# Reshaping a nanobody interface against a Perkinsus marinus receptor

The starting design is a nanobody (VHH) with this sequence: QVQLVESGGGLVQAGGSLRLSCAASGATFSSLSMTWFRQAPGKEREFVAAVYKIGGRTTYLPSVKGRFTISRDNAKNTVYLQMSSLKPEDTAVYYCGGTSRSLVFLESAIQYWGQGTQVTVSS

Its target is a putative membrane associated progesterone receptor from Perkinsus marinus: MTIPTKAGWTAAELSAYDGSNDTPILIGVKGKVYNVWTRPDFYGPGGGYHVFAGRDASRLLAKGILDEADDNGEELNKHELEQLDDWAQMFESKYPYVGTLAE

Here is the predicted structure of the unmutated complex.
Amino acid sequence: MTIPTKAGWTAAELSAYDGSNDTPILIGVKGKVYNVWTRPDFYGPGGGYHVFAGRDASRLLAKGILDEADDNGEELNKHELEQLDDWAQMFESKYPYVGTLAE
Amino acid sequence: QVQLVESGGGLVQAGGSLRLSCAASGATFSSLSMTWFRQAPGKEREFVAAVYKIGGRTTYLPSVKGRFTISRDNAKNTVYLQMSSLKPEDTAVYYCGGTSRSLVFLESAIQYWGQGTQVTVSS
Repeated sequence: MTIPTKAGWTAAELSAYDGSNDTPILIGVKGKVYNVWTRPDFYGPGGGYHVFAGRDASRLLAKGILDEADDNGEELNKHELEQLDDWAQMFESKYPYVGTLAE
Repeated sequence: QVQLVESGGGLVQAGGSLRLSCAASGATFSSLSMTWFRQAPGKEREFVAAVYKIGGRTTYLPSVKGRFTISRDNAKNTVYLQMSSLKPEDTAVYYCGGTSRSLVFLESAIQYWGQGTQVTVSS
């Protein structure tokens, strides 16, 4: 299934694209949205990184956590921002860009 | 360079416990985030747990969270994986990994690997 490039993906719109029922898998990273359809073993239902699917994953990636319950809500520090930049570069290099996150 | 040697694997009954150790030698251990990955027969190597170089934070694969505990002892240059409530699906070769990079969940981001230690959980 093809996903058109779109400006302003909302959280509600993204939540439909978590790989459940064979949907595409979209992940928001640092203001951009990527289609990770090539790695359902990572990001699809049952995958170890499924927590990122269908959402803005920036905070989880920056903090290096795989469980939302571990996010204490603190602002990202300098180290965490650098980690997010590393993740953003990896996503940009490996996965099709499909638009931007809504503010 | 860094050399990593795992130990502590073995055969254990379901519900049992094992403690894996990974001794590091060579470069500065405290400058690395330390990880455990595992690989079951016919499957890709998968992330299990990490303890980060900064702050000692830990993170876990959801299926092992609450059962496995990663820890590090910088004085002994050693990282541990305490495994409890073991299940047959935990059967795998467990690999210790180390990296100065931030992408600890990715096998390709790991700079140093141990040789692995076998864990077999019988029903």

Every structure and binding outcome here comes from computation, not experiment. Residues are numbered sequentially along each chain, without an antibody scheme.

The nanobody's CDR3 lies against a helix of the target. Its Ser102 touches target Gln83 and hydrogen bonds to Asp86, while its Leu103 and Leu106 cover target Trp87 and Met90. Binder Phe105 sits between that helix and the target's loops.

From CDR2, Tyr52, Arg57 and Thr59 hydrogen bond to the target backbone at Lys63 and Gly64, and binder Ile54 rests on target His79. The framework contributes too: its Phe47 and Pro62 touch target Leu66, its Lys65 forms salt bridges with target Asp67 and Asp70, and its Glu44 pairs with target Arg39, near the like charge of Asp41.

## CDR2 and the hydrophobic side chains of CDR3

Trial 1 introduces the binder mutations p.Tyr52Lys, p.Arg57Asn and p.Leu103Trp, and predicted affinity decreases. Originally, Tyr52 and Arg57 bond to the target backbone, and Leu103 lies against target Asp86, Trp87 and Met90. The variant cannot be placed reliably, so its contacts are unknown and no single mutation can be blamed.

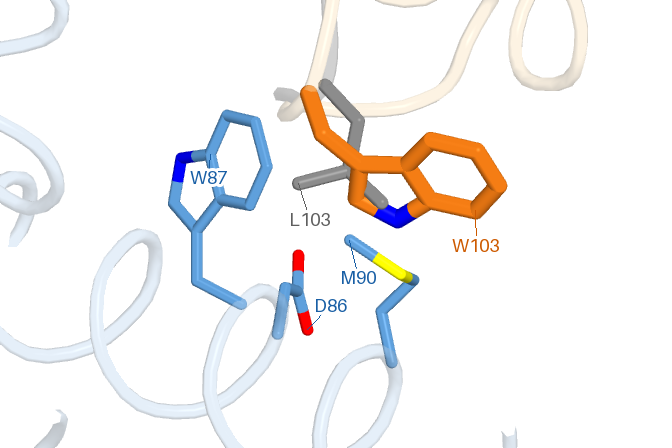
The p.Leu103Trp mutation, with the old side chain in gray, the new one in orange, and target Asp86, Trp87 and Met90 in blue. The close-ups each come from a single predicted structure, whose polar contacts are dashed; the discussion ignores those that don't recur across predictions.

Trial 2 combines p.Ser102Glu, p.Leu103Met and p.Phe105Thr, and is predicted to bind much more weakly than the starting design. No dependable complex emerges. Glutamate may be repelled by target Asp86, serine's hydrogen bond partner, and threonine is probably too small to replace a ring that touches target Tyr49, Gly64, Leu66 and Trp87.

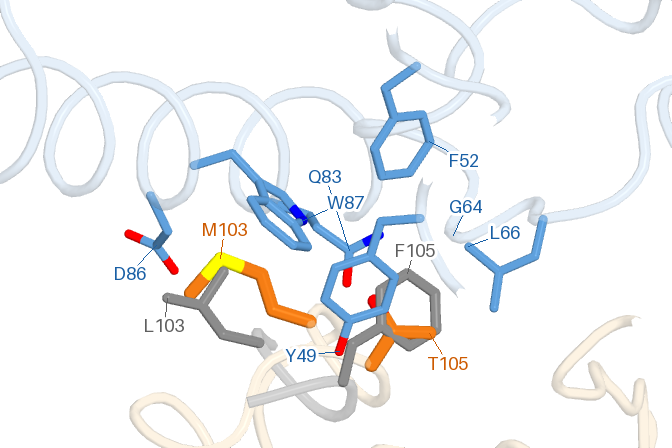
The p.Phe105Thr and p.Leu103Met mutations, with target Tyr49, Leu66, Asp86 and Trp87.

In trial 3, p.Tyr52Leu, p.Phe105Leu and p.Leu106Asn together are expected to hurt greatly. The new arrangement is uncertain. Leucine at 52 cannot offer a side-chain hydrogen bond to target Gly64, and a polar asparagine at 106 seems a poor partner for target Trp87 and Met90, but the effects cannot be separated.

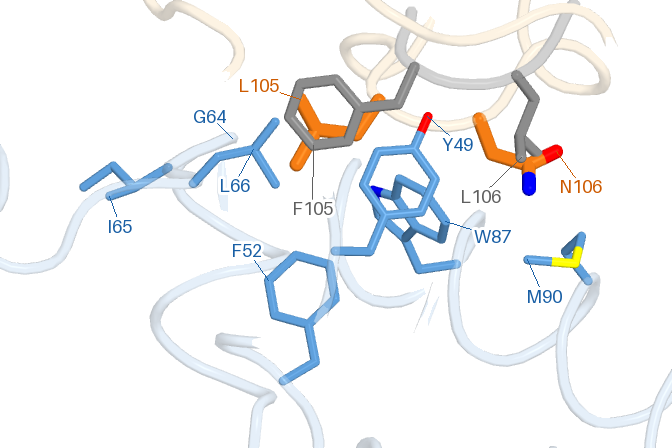
The p.Phe105Leu and p.Leu106Asn mutations beside target Tyr49, Leu66, Trp87 and Met90.

Trial 4 makes p.Phe105Tyr alone, and predicted affinity decreases sharply. The only addition is a hydroxyl on a ring lodged among target Tyr49, Gly64, Leu66 and Trp87. Without a trustworthy structure for the variant, the inference is that this largely nonpolar pocket lacks either the room or a bonding partner for that group.

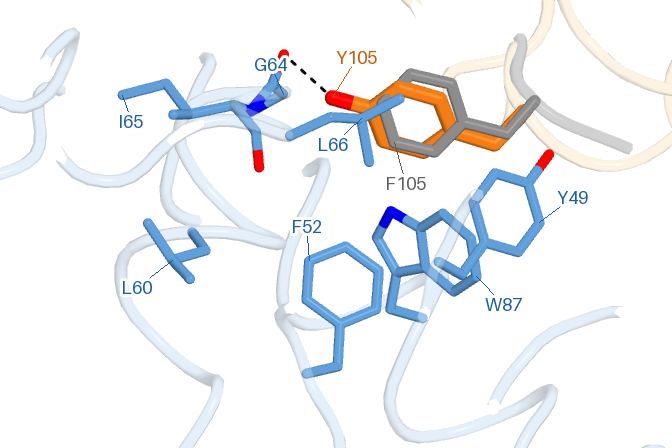
The p.Phe105Tyr mutation among target Tyr49, Phe52, Gly64, Leu66 and Trp87.

With p.Tyr52Ser, trial 5 is predicted to bind more weakly. Serine keeps a hydroxyl but holds it much closer to the main chain, probably out of reach of target Gly64, to which tyrosine bonds. Its own contacts remain unresolved.

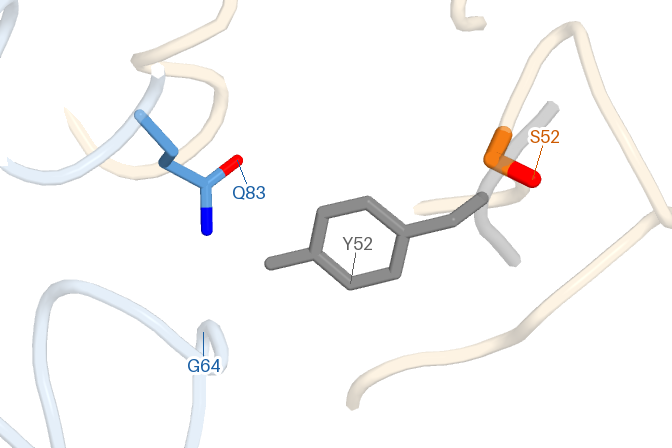
The p.Tyr52Ser mutation, with target Gly64 and Gln83.

Trial 6 brings together p.Tyr52His, p.Ile54Leu and p.Leu106Ile, a set that is expected to hurt. The original residues meet target Gly64, His79, and the Trp87 and Met90 patch, respectively, while their replacements have no reliable placement. Even conservative swaps alter reach and branching, which may matter here. The starting design remains the best design so far.

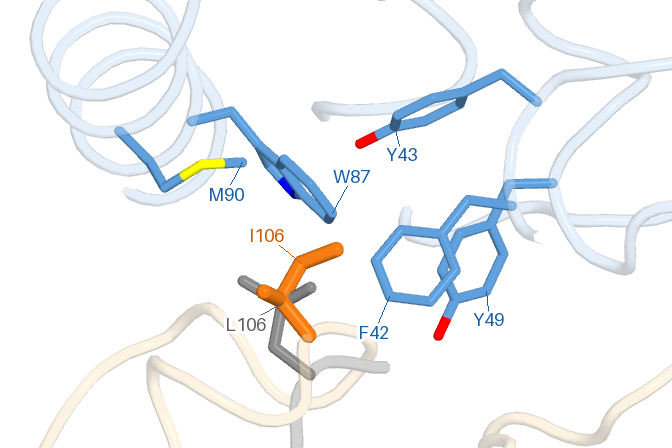
The p.Leu106Ile mutation near target Phe42, Trp87 and Met90.

## Along the target helix from His79 to Met90

Trial 7 makes p.Ser102Trp, and predicted affinity increases greatly. Where serine touches target Gln83 and bonds to Asp86, tryptophan spreads across His79, Glu82, Gln83 and Asp86, using its backbone to bond to Asp86. The broad indole probably helps by covering helix surface that serine leaves open.

Nearby, binder Tyr52 and Arg57 gain hydrogen bonds to target Gln83, and the tyrosine also leans against it, while binder Lys65 stops packing against target Asp67. The mutation is carried forward in the new best design so far.

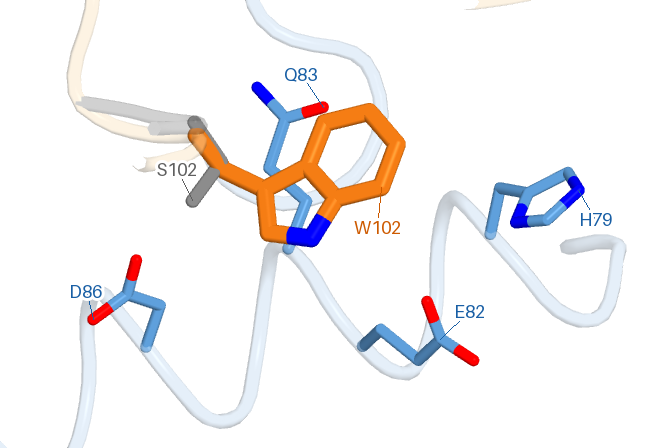
The p.Ser102Trp mutation against target His79, Glu82, Gln83 and Asp86.

Trial 8 applies p.Trp102Pro and p.Leu106Tyr to that design, and the result is predicted to bind far more weakly. Its binding geometry is unclear. Proline removes the indole from the helix and restricts the CDR3 backbone, while tyrosine may be too bulky for leucine's place on target Trp87 and Met90.

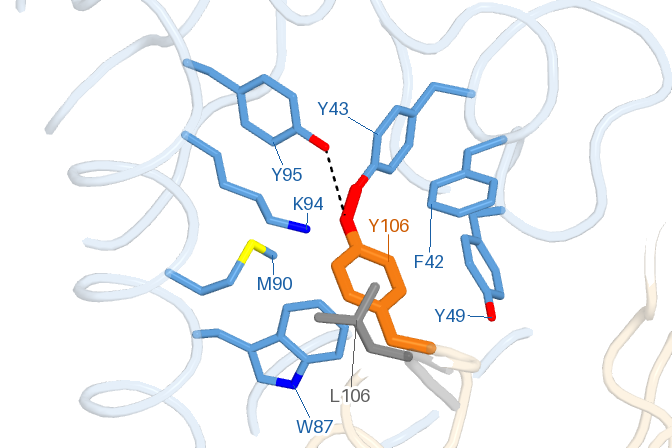
The p.Leu106Tyr mutation, with target Phe42, Tyr43, Trp87, Met90 and Tyr95.

On its own, p.Leu103Phe in trial 9 is expected to hurt considerably. Leucine fits against target Asp86, Trp87 and Met90, whereas no convincing fit is found for the variant. Both side chains are hydrophobic, which suggests that this site selects for size and shape as well.

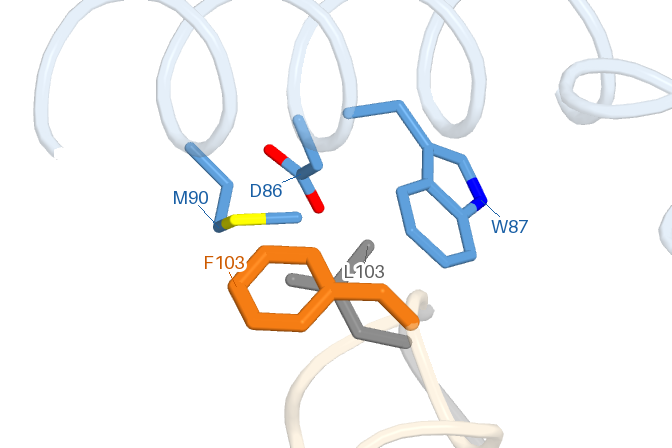
The p.Leu103Phe mutation beside target Asp86, Trp87 and Met90.

Trial 10 tests p.Arg57Pro, and predicted affinity decreases steeply. In the best design so far, arginine hydrogen bonds to the backbone of target Lys63 and to Gln83. The variant's contacts are unknown, but proline cannot donate such bonds and may also distort CDR2.

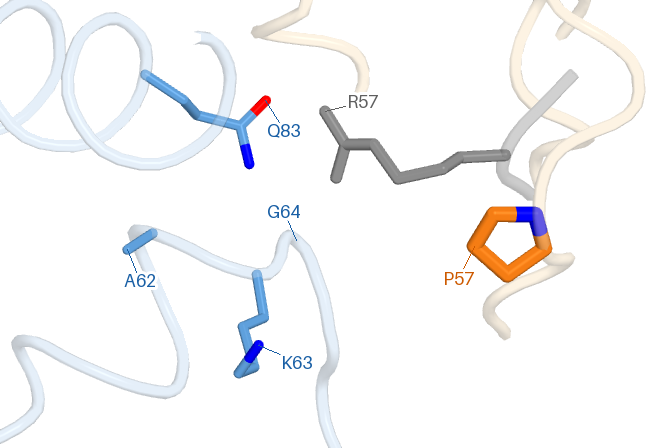
The p.Arg57Pro mutation, with target Ala62, Lys63, Gly64 and Gln83.

Carrying p.Arg101Phe, p.Trp102Thr and p.Leu103Trp, trial 11 is predicted to bind much more weakly. It removes the charge that pairs binder Arg101 with target Asp86, takes the indole off the helix, and enlarges the side chain facing target Trp87 and Met90. No reliable structure shows which change matters most.

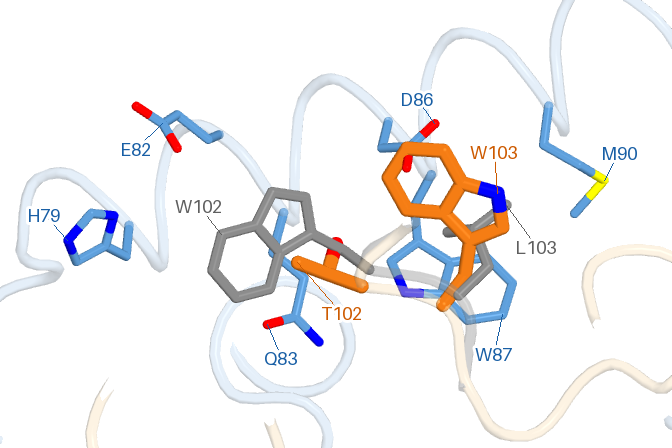
The p.Trp102Thr and p.Leu103Trp mutations, overlaid on the earlier design's pose, with target His79, Gln83, Asp86, Trp87 and Met90.

## Around target Tyr49 and Trp87

Trial 12 pairs p.Thr28Asp with p.Phe105Leu, and is predicted to bind more tightly. Position 28, in CDR1, has no lasting target contact before or after. Leu105 keeps the bond from its backbone to target Tyr49 and still touches Gly64, Leu66 and Trp87, but gives up the ring's packing against target Tyr49 and Phe52.

Elsewhere, binder Glu44 regains its salt bridge with target Arg39, and binder Pro62 meets target Gly48. Binder Trp102 trades its contacts with target Asp86 for a hydrogen bond to Glu82, and binder Arg57 loses its bond to target Gln83. This mixed exchange does not clearly explain the gain, and neither mutation is isolated. Both are carried forward, although p.Phe105Leu also appears in trial 3: a group's outcome says little about each member.

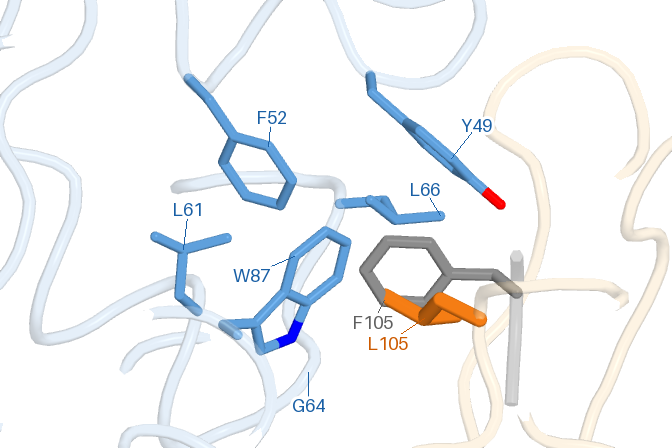
The p.Phe105Leu mutation among target Tyr49, Phe52, Gly64, Leu66 and Trp87.

In trial 13, p.Leu105Ile is expected to hurt greatly. Isoleucine retains the backbone bond to target Tyr49 and the contact with Trp87, but packs toward target Tyr49 and Phe52 instead of Gly64 and Leu66. Binder Pro62 leaves target Gly48, although binder Arg57 and Leu103 recover contacts with target Gln83 and Met90, respectively. Branching next to the backbone may keep isoleucine from filling the Leu66 side of the target's pocket.

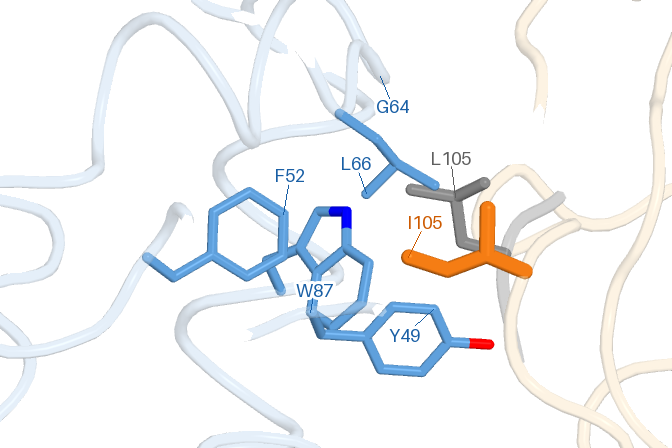
The p.Leu105Ile mutation, with target Tyr49, Phe52, Gly64, Leu66 and Trp87.

Trial 14 makes p.Leu106Lys, and predicted affinity decreases. Lysine touches target Trp87 and Met90 just as leucine does, so the contacts alone do not explain the result. One plausible cost is holding a charge beside a hydrophobic patch.

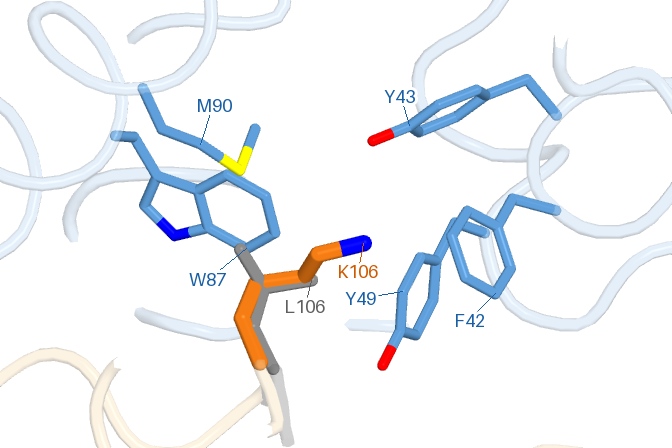
The p.Leu106Lys mutation near target Phe42, Tyr49, Trp87 and Met90.

## The helix face at target Gln83 and Asp86, and its surroundings

Trial 15 combines p.Arg57Glu, p.Thr59Ile and p.Trp102Lys, and is predicted to bind far more weakly. The variant has no well-defined position on the target. The CDR2 mutations probably forfeit the bonds to target Lys63 and Gly64, and lysine, though opposite in charge to target Glu82, lacks tryptophan's flat packing surface.

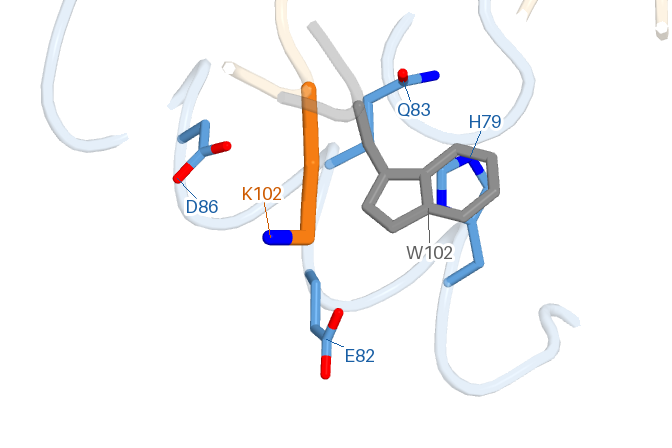
The p.Trp102Lys mutation against target His79, Glu82, Gln83 and Asp86.

Trial 16 introduces p.Ser33Asn, p.Arg101Ser and p.Glu107Pro, which together are expected to help. Position 33 makes no persistent target contact in either form. Ser101 gives up arginine's salt bridge with target Asp86, and Pro107 only grazes target Phe42, where glutamate has no steady partner.

Other contacts shift: binder Phe47 now rests on target Tyr49, binder Thr59 packs against target Gly64, and binder Arg57 bonds again to target Gln83, while binder Tyr52 loses its bond there. Binder Glu44 loses both its salt bridge with target Arg39 and its unfavorable closeness to Asp41. The mutated residues' contacts do not account for the gain, which may be indirect, perhaps through loop shape. All three mutations join the best design so far.

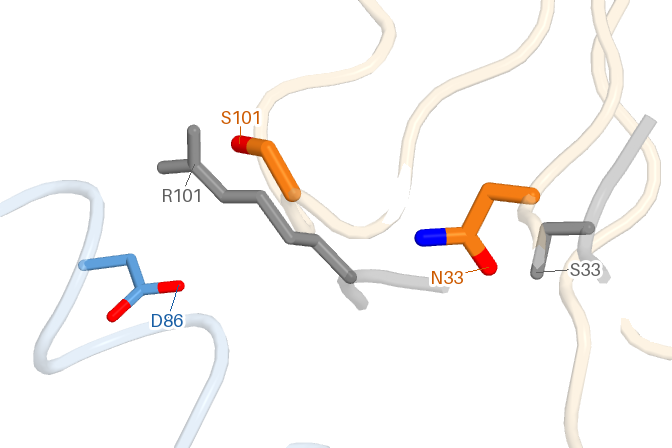
The p.Arg101Ser and p.Ser33Asn mutations, with target Asp86.

With p.Ile54Asn, p.Arg57Trp and p.Trp102Leu in trial 17, predicted affinity decreases sharply. Binder Ile54 and Trp102 both lie against target His79, so replacing them may uncover that end of the helix. Arginine's bonds to target Lys63 and Gln83 are also at risk, though the new complex is too uncertain to confirm either idea.

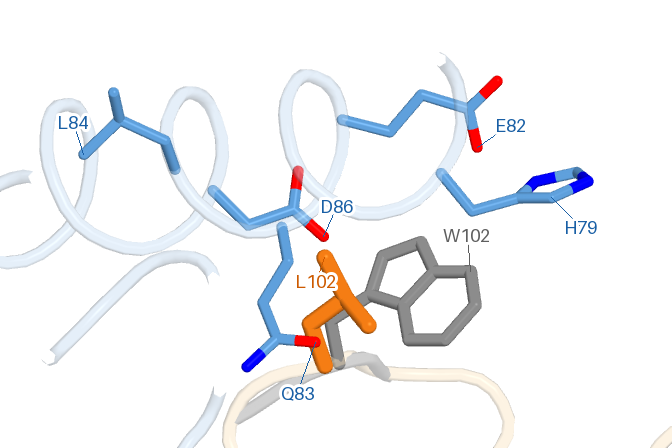
The p.Trp102Leu mutation, overlaid on the earlier design's pose, with target His79, Glu82, Gln83 and Asp86.

Trial 18 pairs p.Trp102His with p.Leu103Ile, and is predicted to bind much more weakly. Histidine still touches target Glu82 and Gln83 and adds packing and a hydrogen bond at Asp86, but no longer reaches His79. Isoleucine keeps target Asp86 and Trp87 but loses Met90, and binder Glu44 again approaches target Asp41. The added bond apparently cannot offset the reduced coverage of the helix.

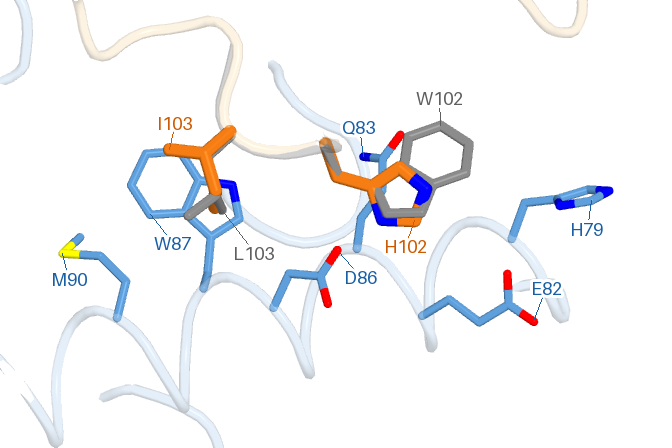
The p.Trp102His and p.Leu103Ile mutations, with target His79, Glu82, Gln83, Asp86, Trp87 and Met90.

## The whole interface

The overall best design comes from trial 16 and carries p.Thr28Asp, p.Ser33Asn, p.Arg101Ser, p.Ser102Trp, p.Phe105Leu and p.Glu107Pro. It is predicted to bind far more tightly than the starting design, and its interface is modelled with confidence.

Its sequence is: QVQLVESGGGLVQAGGSLRLSCAASGADFSSLNMTWFRQAPGKEREFVAAVYKIGGRTTYLPSVKGRFTISRDNAKNTVYLQMSSLKPEDTAVYYCGGTSSWLVLLPSAIQYWGQGTQVTVSS

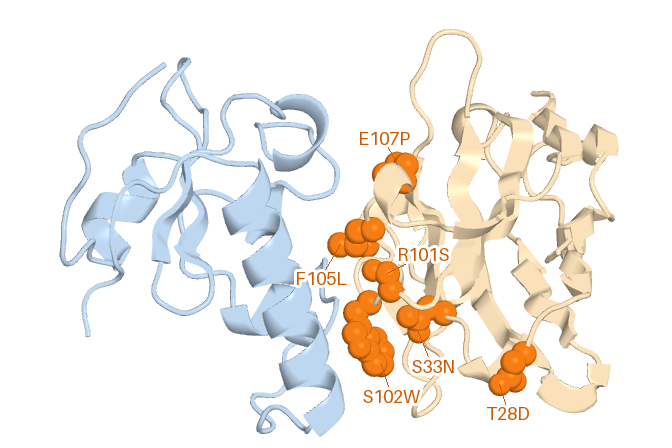
The whole final complex, with the target in pale blue, the binder in pale orange, and side chains that differ from the start as orange spheres.

For this target, the predictions favor a CDR3 that covers the helix and the adjoining pocket with well-fitted hydrophobic side chains. Tryptophan at binder position 102, spanning target His79, Glu82 and Gln83, is the only gain traced to a single mutation. Leucines suit positions 103 and 106, over target Trp87 and Met90. Position 105 accepts phenylalanine or leucine, and in the final model its leucine touches target Tyr49, Phe52, Leu66 and Trp87.

Around this core, the predictions favor keeping the reach of binder Tyr52 and the hydrogen bond donors of binder Arg57 near target Lys63, Gly64 and Gln83. Binder Ile54, Thr59, Phe47, Pro62 and Lys65 supply further contacts, though none is tested alone. The mutations at 28, 33, 101 and 107 are supported only in combination.

The predictions disfavor a tyrosine or a beta-branched side chain at 105, an aromatic ring at 103, lysine at 106, a short side chain at 52 and proline at 57. Every combination that removes Trp102 also lowers predicted affinity. Above all, they favor matching shape as well as chemistry, since even exchanging leucine for isoleucine can carry a large predicted cost.